User: The target is a bacterial polymerase nucleotidyl transferase domain-containing protein.

Target sequence: MHPEILRHRDAIAALCRRFGVTRLEVFGSAARGDDFDPARSDVDLLVEFEPGSQRDFAALVEFEEALETVFGRKVDVLERHVLMASHNYIRRRSILADARPFYTETRHAA

Starting nanobody, numbered sequentially like the target: QVQLVESGGGLVQAGGSLRLSCAASGSDISKYRTGWYRQAPGKQRELVAAITSLGFIYYADSVKGRFTLSRDNAKNTVYLQMNSLKPEDTAVYYCNVYPSGSYWGQGTQVTVSS

Folding the sequences together gives this model.
Amino acid sequence: MHPEILRHRDAIAALCRRFGVTRLEVFGSAARGDDFDPARSDVDLLVEFEPGSQRDFAALVEFEEALETVFGRKVDVLERHVLMASHNYIRRRSILADARPFYTETRHAA
Amino acid sequence: QVQLVESGGGLVQAGGSLRLSCAASGSDISKYRTGWYRQAPGKQRELVAAITSLGFIYYADSVKGRFTLSRDNAKNTVYLQMNSLKPEDTAVYYCNVYPSGSYWGQGTQVTVSS
């Protein structure tokens, strides 16, 4: 995973807790790190929200905008359930193969 | 600056169909999340259908199987084909382009009578 993405880990974790995110993964060039342009590349994120957390559009927009503020660049957020429902099998497999964990909600041994 | 013009709304009987159009200028919508939202009186605006910059399409559960979102990149336009319309689909329908501060059209009224 590219270092430019990693340096924001704590700020992103705080946003994820605030927005009820259970899992956030990075995919695409930011996850691979070999073809990520720190000056230009978008950050592609795969997100999972708490069950029963209402995923209204306003909350999703706020989350994406907050992520863009932290990363200082365009962020594309894809919900995991949308990816898993896709019939584009090759694209789905490619995204899942690239995906790298970035945030997972609080561990069970609290 | 992005400008969005919705059209295709109107009055239709239950079971009927409408096709909404959203013509965009000032931005290439194929690079952004683009979609349709609706707001009934006294309710919050809700997602109807959207296509991500990666080409994945979201539908609200209430419209799956009845509505189809499509995009014509040459015309910089997104469409919402609405079939099997129900009275509960009555709302103002808004086109939206995201990200970079979310751009919205002025809305088109869809009214479904029983």

Advisor: All structures and binding effects here are computational predictions, with no experimental measurements behind them.

User: In the binder's CDR1, R33 forms a salt bridge with target E64, while G35 makes no steady contact. Would R to P at position 33 with G to A at position 35 be a step backward?

Advisor: No, a predicted step forward, making this the baseline. P33 and A35 both rest against target F57. Covering that aromatic ring may outweigh losing the salt bridge, though neither substitution is isolated.

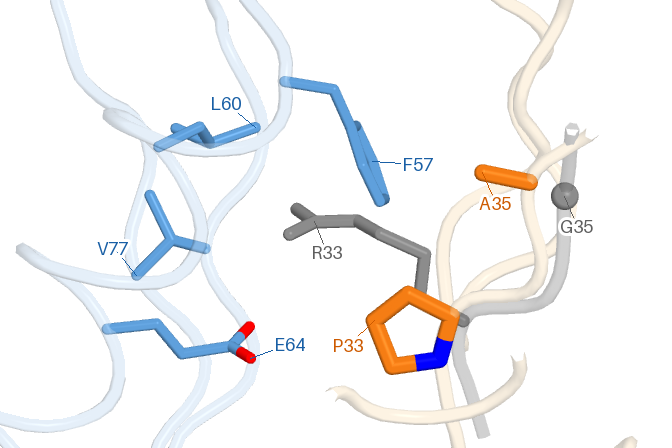
Substitutions at 33 and 35 near target F57 and E64, with old side chains gray, new ones orange and target residues blue. The close-ups each come from a single predicted structure, whose polar contacts are dashed; the text counts only contacts that most of the models share.

User: In CDR2, S53 hydrogen-bonds to target D76. L54 contacts target F27, D76 and L78, and its backbone bonds to R91. Would S to D at position 53 with L to N at position 54 grip more firmly?

Advisor: No, far less firmly in the prediction, with no reliable pose. Aspartate may repel target D76, while asparagine gives up leucine's hydrophobic surface.

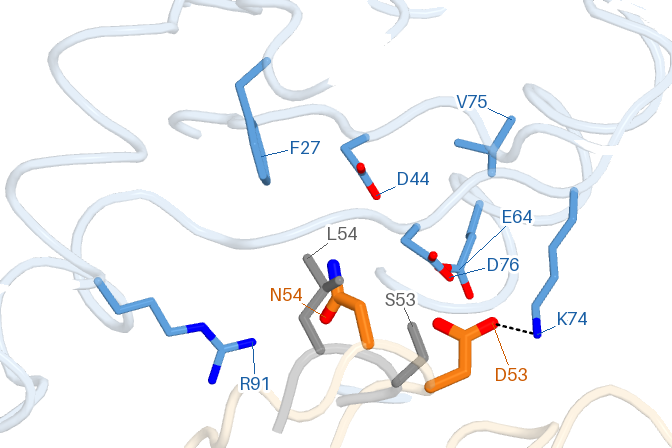
D53 and N54 near target F27, D76 and R91.

User: Where does S to N at position 53 with Y to F at position 58 land? The serine bonds to target D76, and the CDR2 tyrosine lies against target V82.

Advisor: Below the baseline in predicted binding, and its placement is uncertain. Asparagine may fit serine's spot poorly, or the tyrosine hydroxyl may matter.

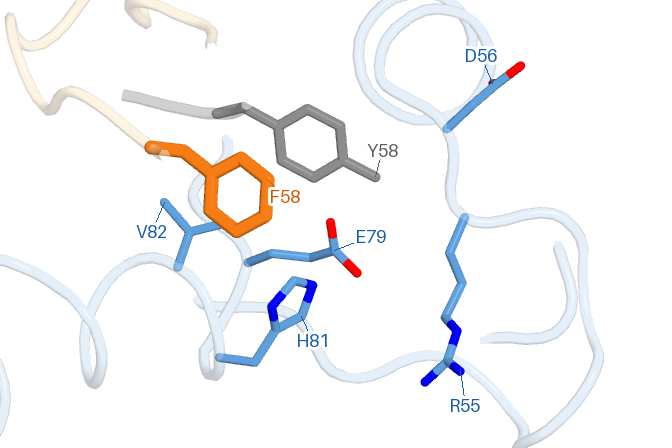
Y to F at position 58 near target H81 and V82.

User: In CDR2, A50 contacts target F57 and G55 grazes target R91. What would you expect from A to L at position 50 with G to R at position 55?

Advisor: Expect much weaker binding, with no dependable pose. Arginine could repel target R91 or strain a turn that needs glycine, and branched leucine may fit badly.

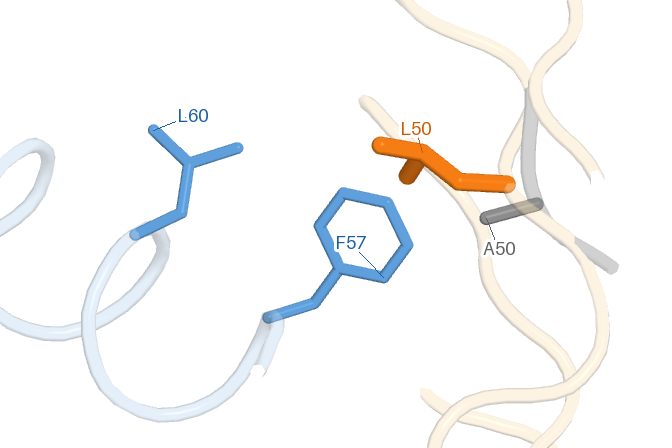
A to L at position 50 near target F57 and L60.

User: What's the verdict on I to M at position 51 in CDR2 with P to G at position 99 in CDR3? I51 brushes target F57, and P99 brushes target V61 and E65.

Advisor: Neutral: predicted binding is about unchanged, so the baseline stays. M51 and G99 remain marginal contacts, suggesting little is at stake. Binder Y98 gains contact with target F57 while binder Y32 loses target K74.

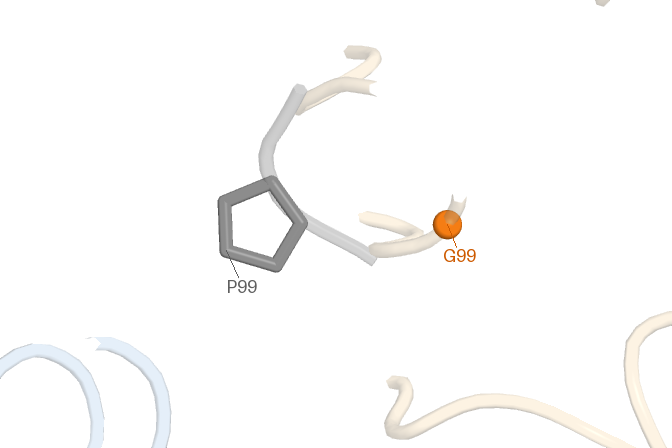
P to G at position 99, with the old binder laid onto the new pose.

User: Is L to D at position 54 with Y to E at position 58 favourable? L54 lies against target F27, D76 and L78, and Y58 against V82.

Advisor: No, it is predicted to be unfavourable, and no clear pose emerges. Both substitutions replace packing surface with negative charge, probably unwelcome near target D76 and E79.

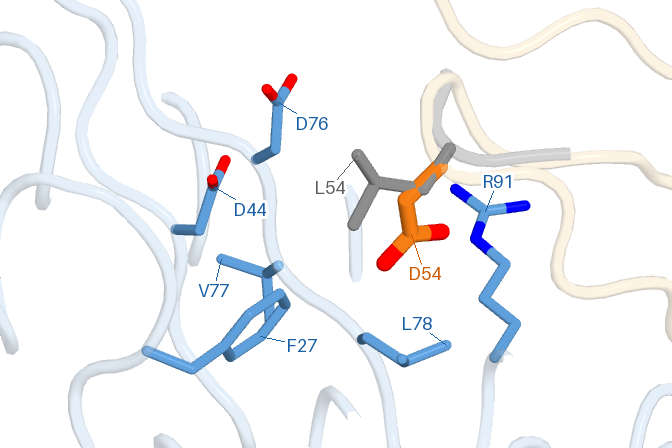
L to D at position 54, overlaid on the baseline pose near target F27 and D76.

User: A35 rests on target F57, and L54 on target F27, D76 and L78. Would A to I at position 35 with L to S at position 54 set the binder back?

Advisor: Yes, predicted binding worsens sharply and the pose becomes unreliable. Isoleucine may crowd target F57, while serine is probably too small and polar to replace leucine.

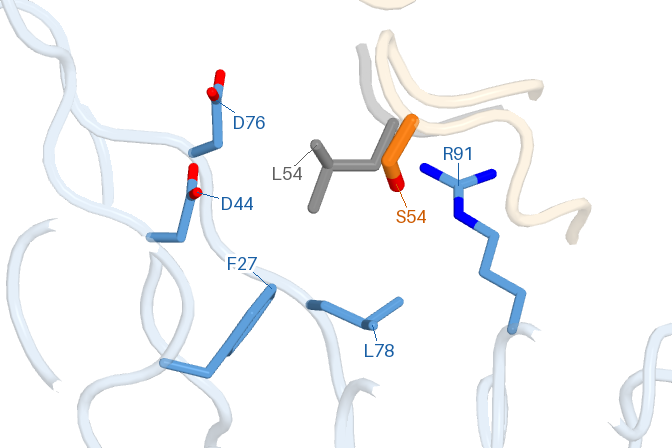
L to S at position 54, overlaid on the baseline pose near target F27 and L78.

User: A50 contacts target F57, while T52 in CDR2 has no steady partner. Would A to Y at position 50 with T to V at position 52 hold more firmly?

Advisor: Yes, far more firmly as modelled, and both enter the baseline. Y50 packs against target F57 and L60 and hydrogen-bonds to E79, while V52 only skims L60, V77 and L78. Binder framework residue Y37 also regains contact with target F57. Tyrosine plausibly suits this spot because its ring covers hydrophobic surface while its hydroxyl reaches an acid.

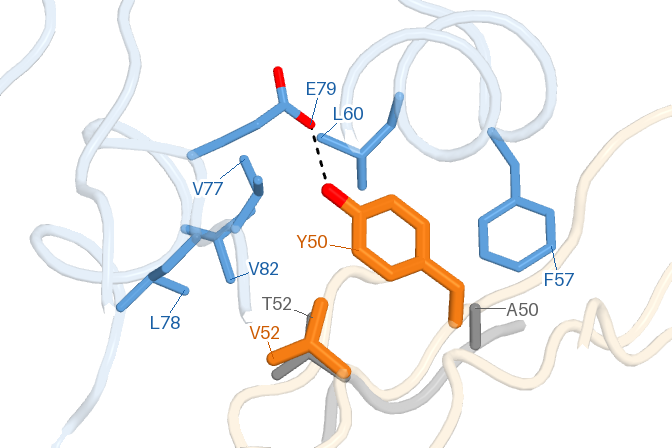
Y50 and V52 near target F57, L60 and E79.

User: T34 in CDR1 grazes target F57, and V52 skims target L60, V77 and L78. Where does T to D at position 34 with V to A at position 52 land?

Advisor: Below the baseline, by prediction. D34 still grazes target F57, A52 no longer reaches L60, and binder Y98 gains a hydrogen bond to target E68. These shifts explain little, though a charge beside hydrophobic packing could be costly.

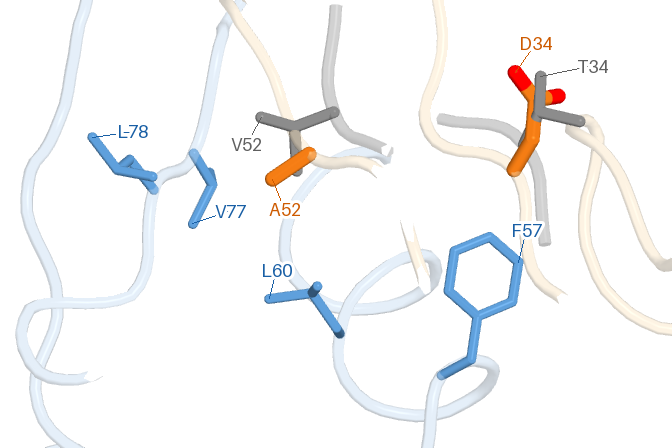
D34 and A52 near target F57, V77 and L78.

User: Y50 contacts target F57, L60 and E79, while S100 in CDR3 brushes target E65. What should I expect from Y to I at position 50 with S to Y at position 100?

Advisor: Expect far weaker binding, without a trustworthy pose. Isoleucine lacks both the ring and the hydroxyl, although the added bulk at 100 could also interfere.

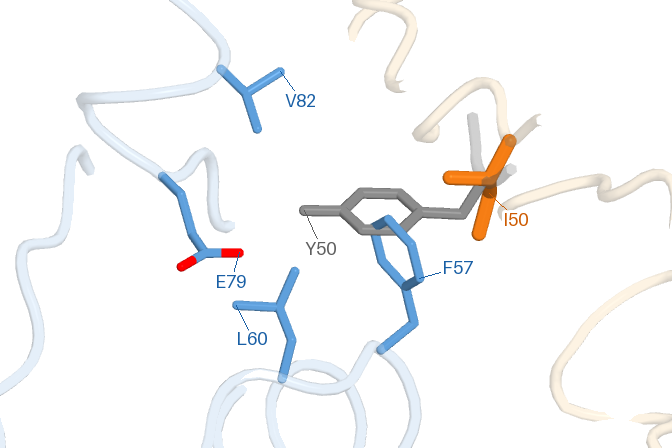
Y to I at position 50 near target F57, L60 and E79.

User: What's the verdict on V to T at position 52 with Y to G at position 98? V52 skims target L60, V77 and L78, and Y98 in CDR3 leans on target V61.

Advisor: Neutral, with similar predicted binding, so neither is kept. T52 and G98 touch only lightly, and binder S100's backbone gains a hydrogen bond to target E65. Neither old side chain seems essential, which points to Y50 as the likelier source of the earlier gain.

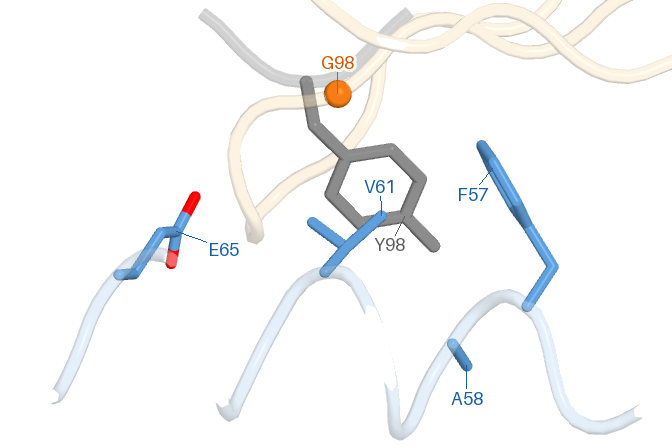
Y to G at position 98 near target V61 and E65.

User: L54 contacts target F27 and D76, and F56 in CDR2 nestles among target L78, L83, S86, R91 and I95. Is L to N at position 54 with F to D at position 56 favourable?

Advisor: No, strongly unfavourable in the prediction, with no settled pose. Two hydrophobic anchors disappear, and burying aspartate among leucines and isoleucine is probably expensive.

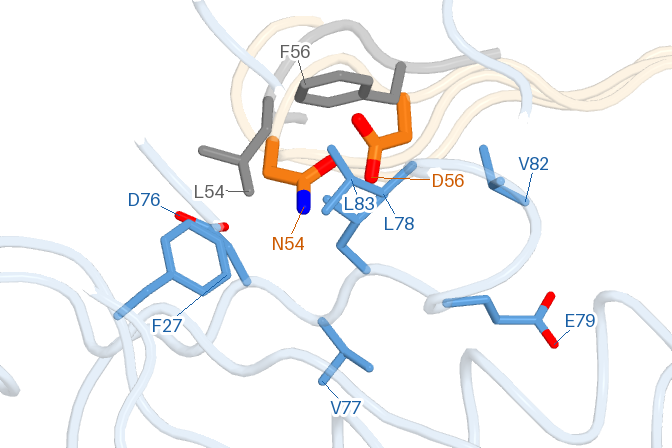
N54 and D56 overlaid on the baseline pose near target F27, L78 and L83.

User: Would F to M at position 56 with G to E at position 101 be a step backward? F56 occupies that same pocket, and G101 in CDR3 grazes target E65.

Advisor: Yes, predicted binding worsens. M56 keeps target L78, S86 and R91 but misses L83 and I95, and E101 has no steady contact. Methionine seems to fill the pocket less fully, and glutamate may be repelled by target E65.

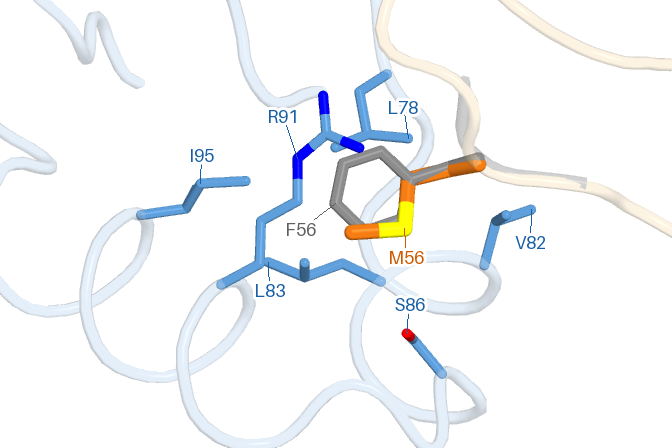
F to M at position 56 near target L78, L83 and I95.

User: With Y50 against target F57, L60 and E79, and S100 brushing E65, would Y to E at position 50 with S to Y at position 100 hold tighter?

Advisor: No, the predicted hold is much looser and the pose uncertain. Glutamate would probably repel target E79. Both variants that remove Y50 also carry Y100, so the blame cannot be divided.

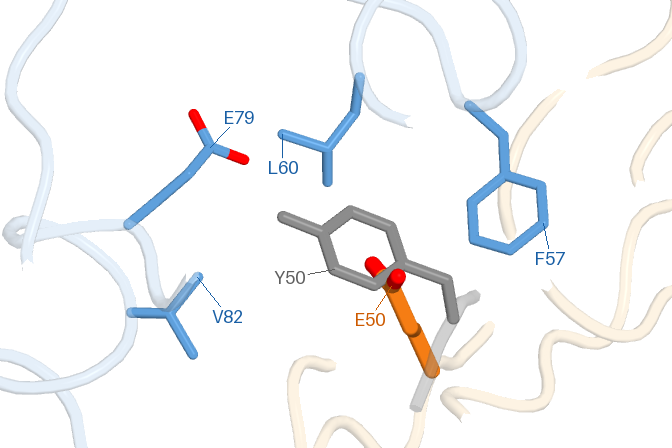
Y to E at position 50 near target F57 and E79.

User: F56 fills its pocket beside target R91, and N96 in CDR3 grazes target F57. Where does F to R at position 56 with N to D at position 96 land?

Advisor: Far below the baseline in predicted binding, with no convincing pose. Arginine would bring positive charge into a largely hydrophobic pocket beside another arginine, and D96 may add a penalty.

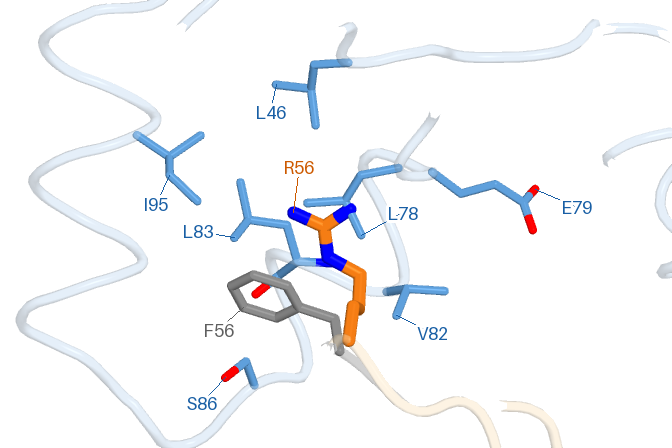
F to R at position 56, overlaid on the baseline pose near target L78, L83 and I95.

User: What would you expect from F to Y at position 56, in that pocket, with I to V at position 57, where the CDR2 isoleucine brushes target V82?

Advisor: Expect weaker binding. Y56 keeps the pocket contacts and adds a hydrogen bond to target R91, while V57 still brushes V82, so the contacts don't explain the drop. Burying the hydroxyl may cost more than its bond repays.

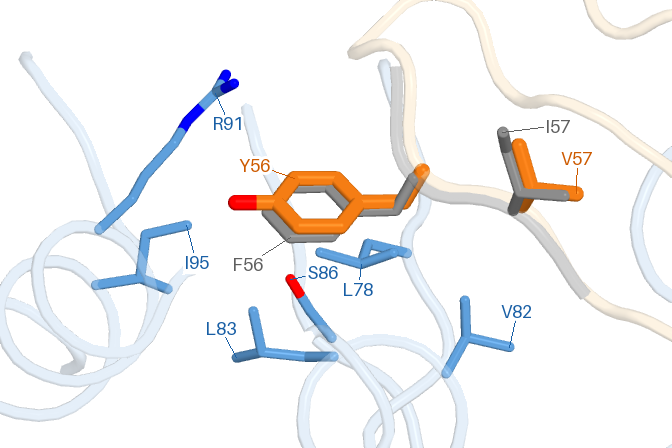
Y56 and V57 near target V82, R91 and I95.

User: Y98 leans on target V61, and S100 brushes target E65. What's the verdict on Y to G at position 98 with S to P at position 100?

Advisor: Favourable: predicted binding improves, and this becomes the baseline. G98 and P100 touch only lightly, but binder N96 now packs against target F57, and binder P99 against target V61 and E65. Glycine's freedom and proline's rigidity may together reseat CDR3, since G98 brought no net gain alongside T52.

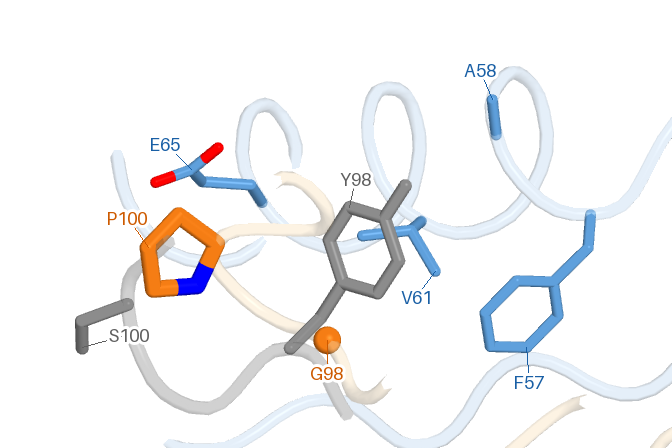
G98 and P100 near target F57, V61 and E65.

User: L54 contacts target F27 and D76, and Y58 contacts target H81 and V82. Is L to F at position 54 with Y to N at position 58 favourable?

Advisor: No, unfavourable as computed, so the baseline stands. F54 adds contacts with target D44 and L78, but N58 loses H81. Losing the tyrosine ring may outweigh the extra packing, or phenylalanine may fit less comfortably.

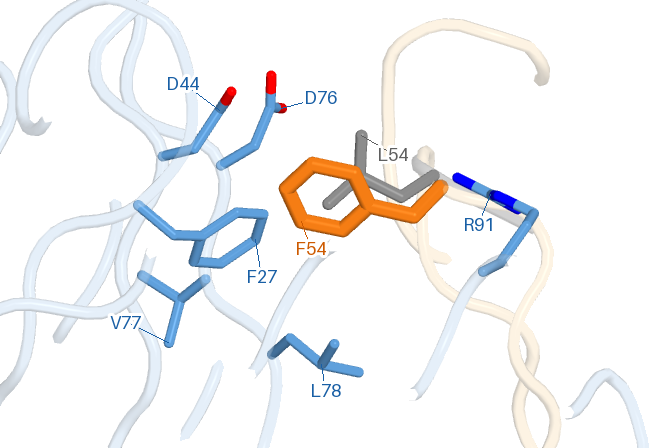
L to F at position 54 near target F27, D44 and D76.

User: Which design is best overall, and what does this target want?

Advisor: The design carrying P33, A35, Y50, V52, G98 and P100 has a confidently modelled interface and is predicted to bind far better than the start.

Its sequence: QVQLVESGGGLVQAGGSLRLSCAASGSDISKYPTAWYRQAPGKQRELVAYIVSLGFIYYADSVKGRFTLSRDNAKNTVYLQMNSLKPEDTAVYYCNVGPPGSYWGQGTQVTVSS

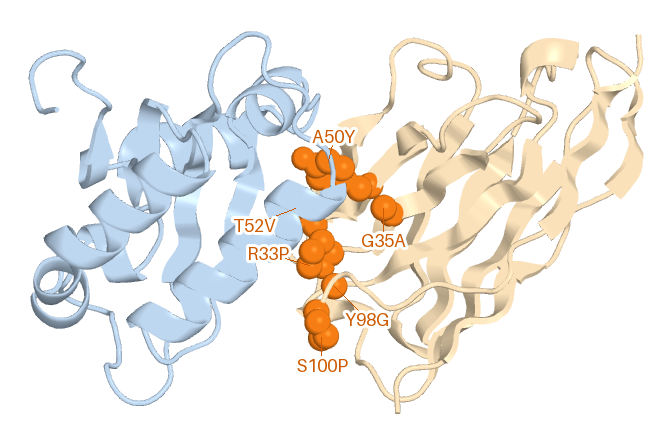
The final complex, with the target pale blue, the binder pale orange and changed side chains as orange spheres.

The predictions favor surrounding target F57 with binder P33, A35, Y37, L47, Y50 and N96, with Y50 also bonding to target E79. In CDR2, they favor serine at 53 for target D76, leucine at 54 against F27, phenylalanine at 56 in the L78, L83 and I95 pocket, and tyrosine at 58 against H81 and V82. In CDR3, they favor glycine and proline flanking P99, which meets target V61, E64 and E65.

Because substitutions come in pairs, these preferences are inferences. The predictions argue against charges at binder positions 50 and 53 to 56, against small polar replacements for the hydrophobic anchors, and against assuming that an extra contact means tighter binding.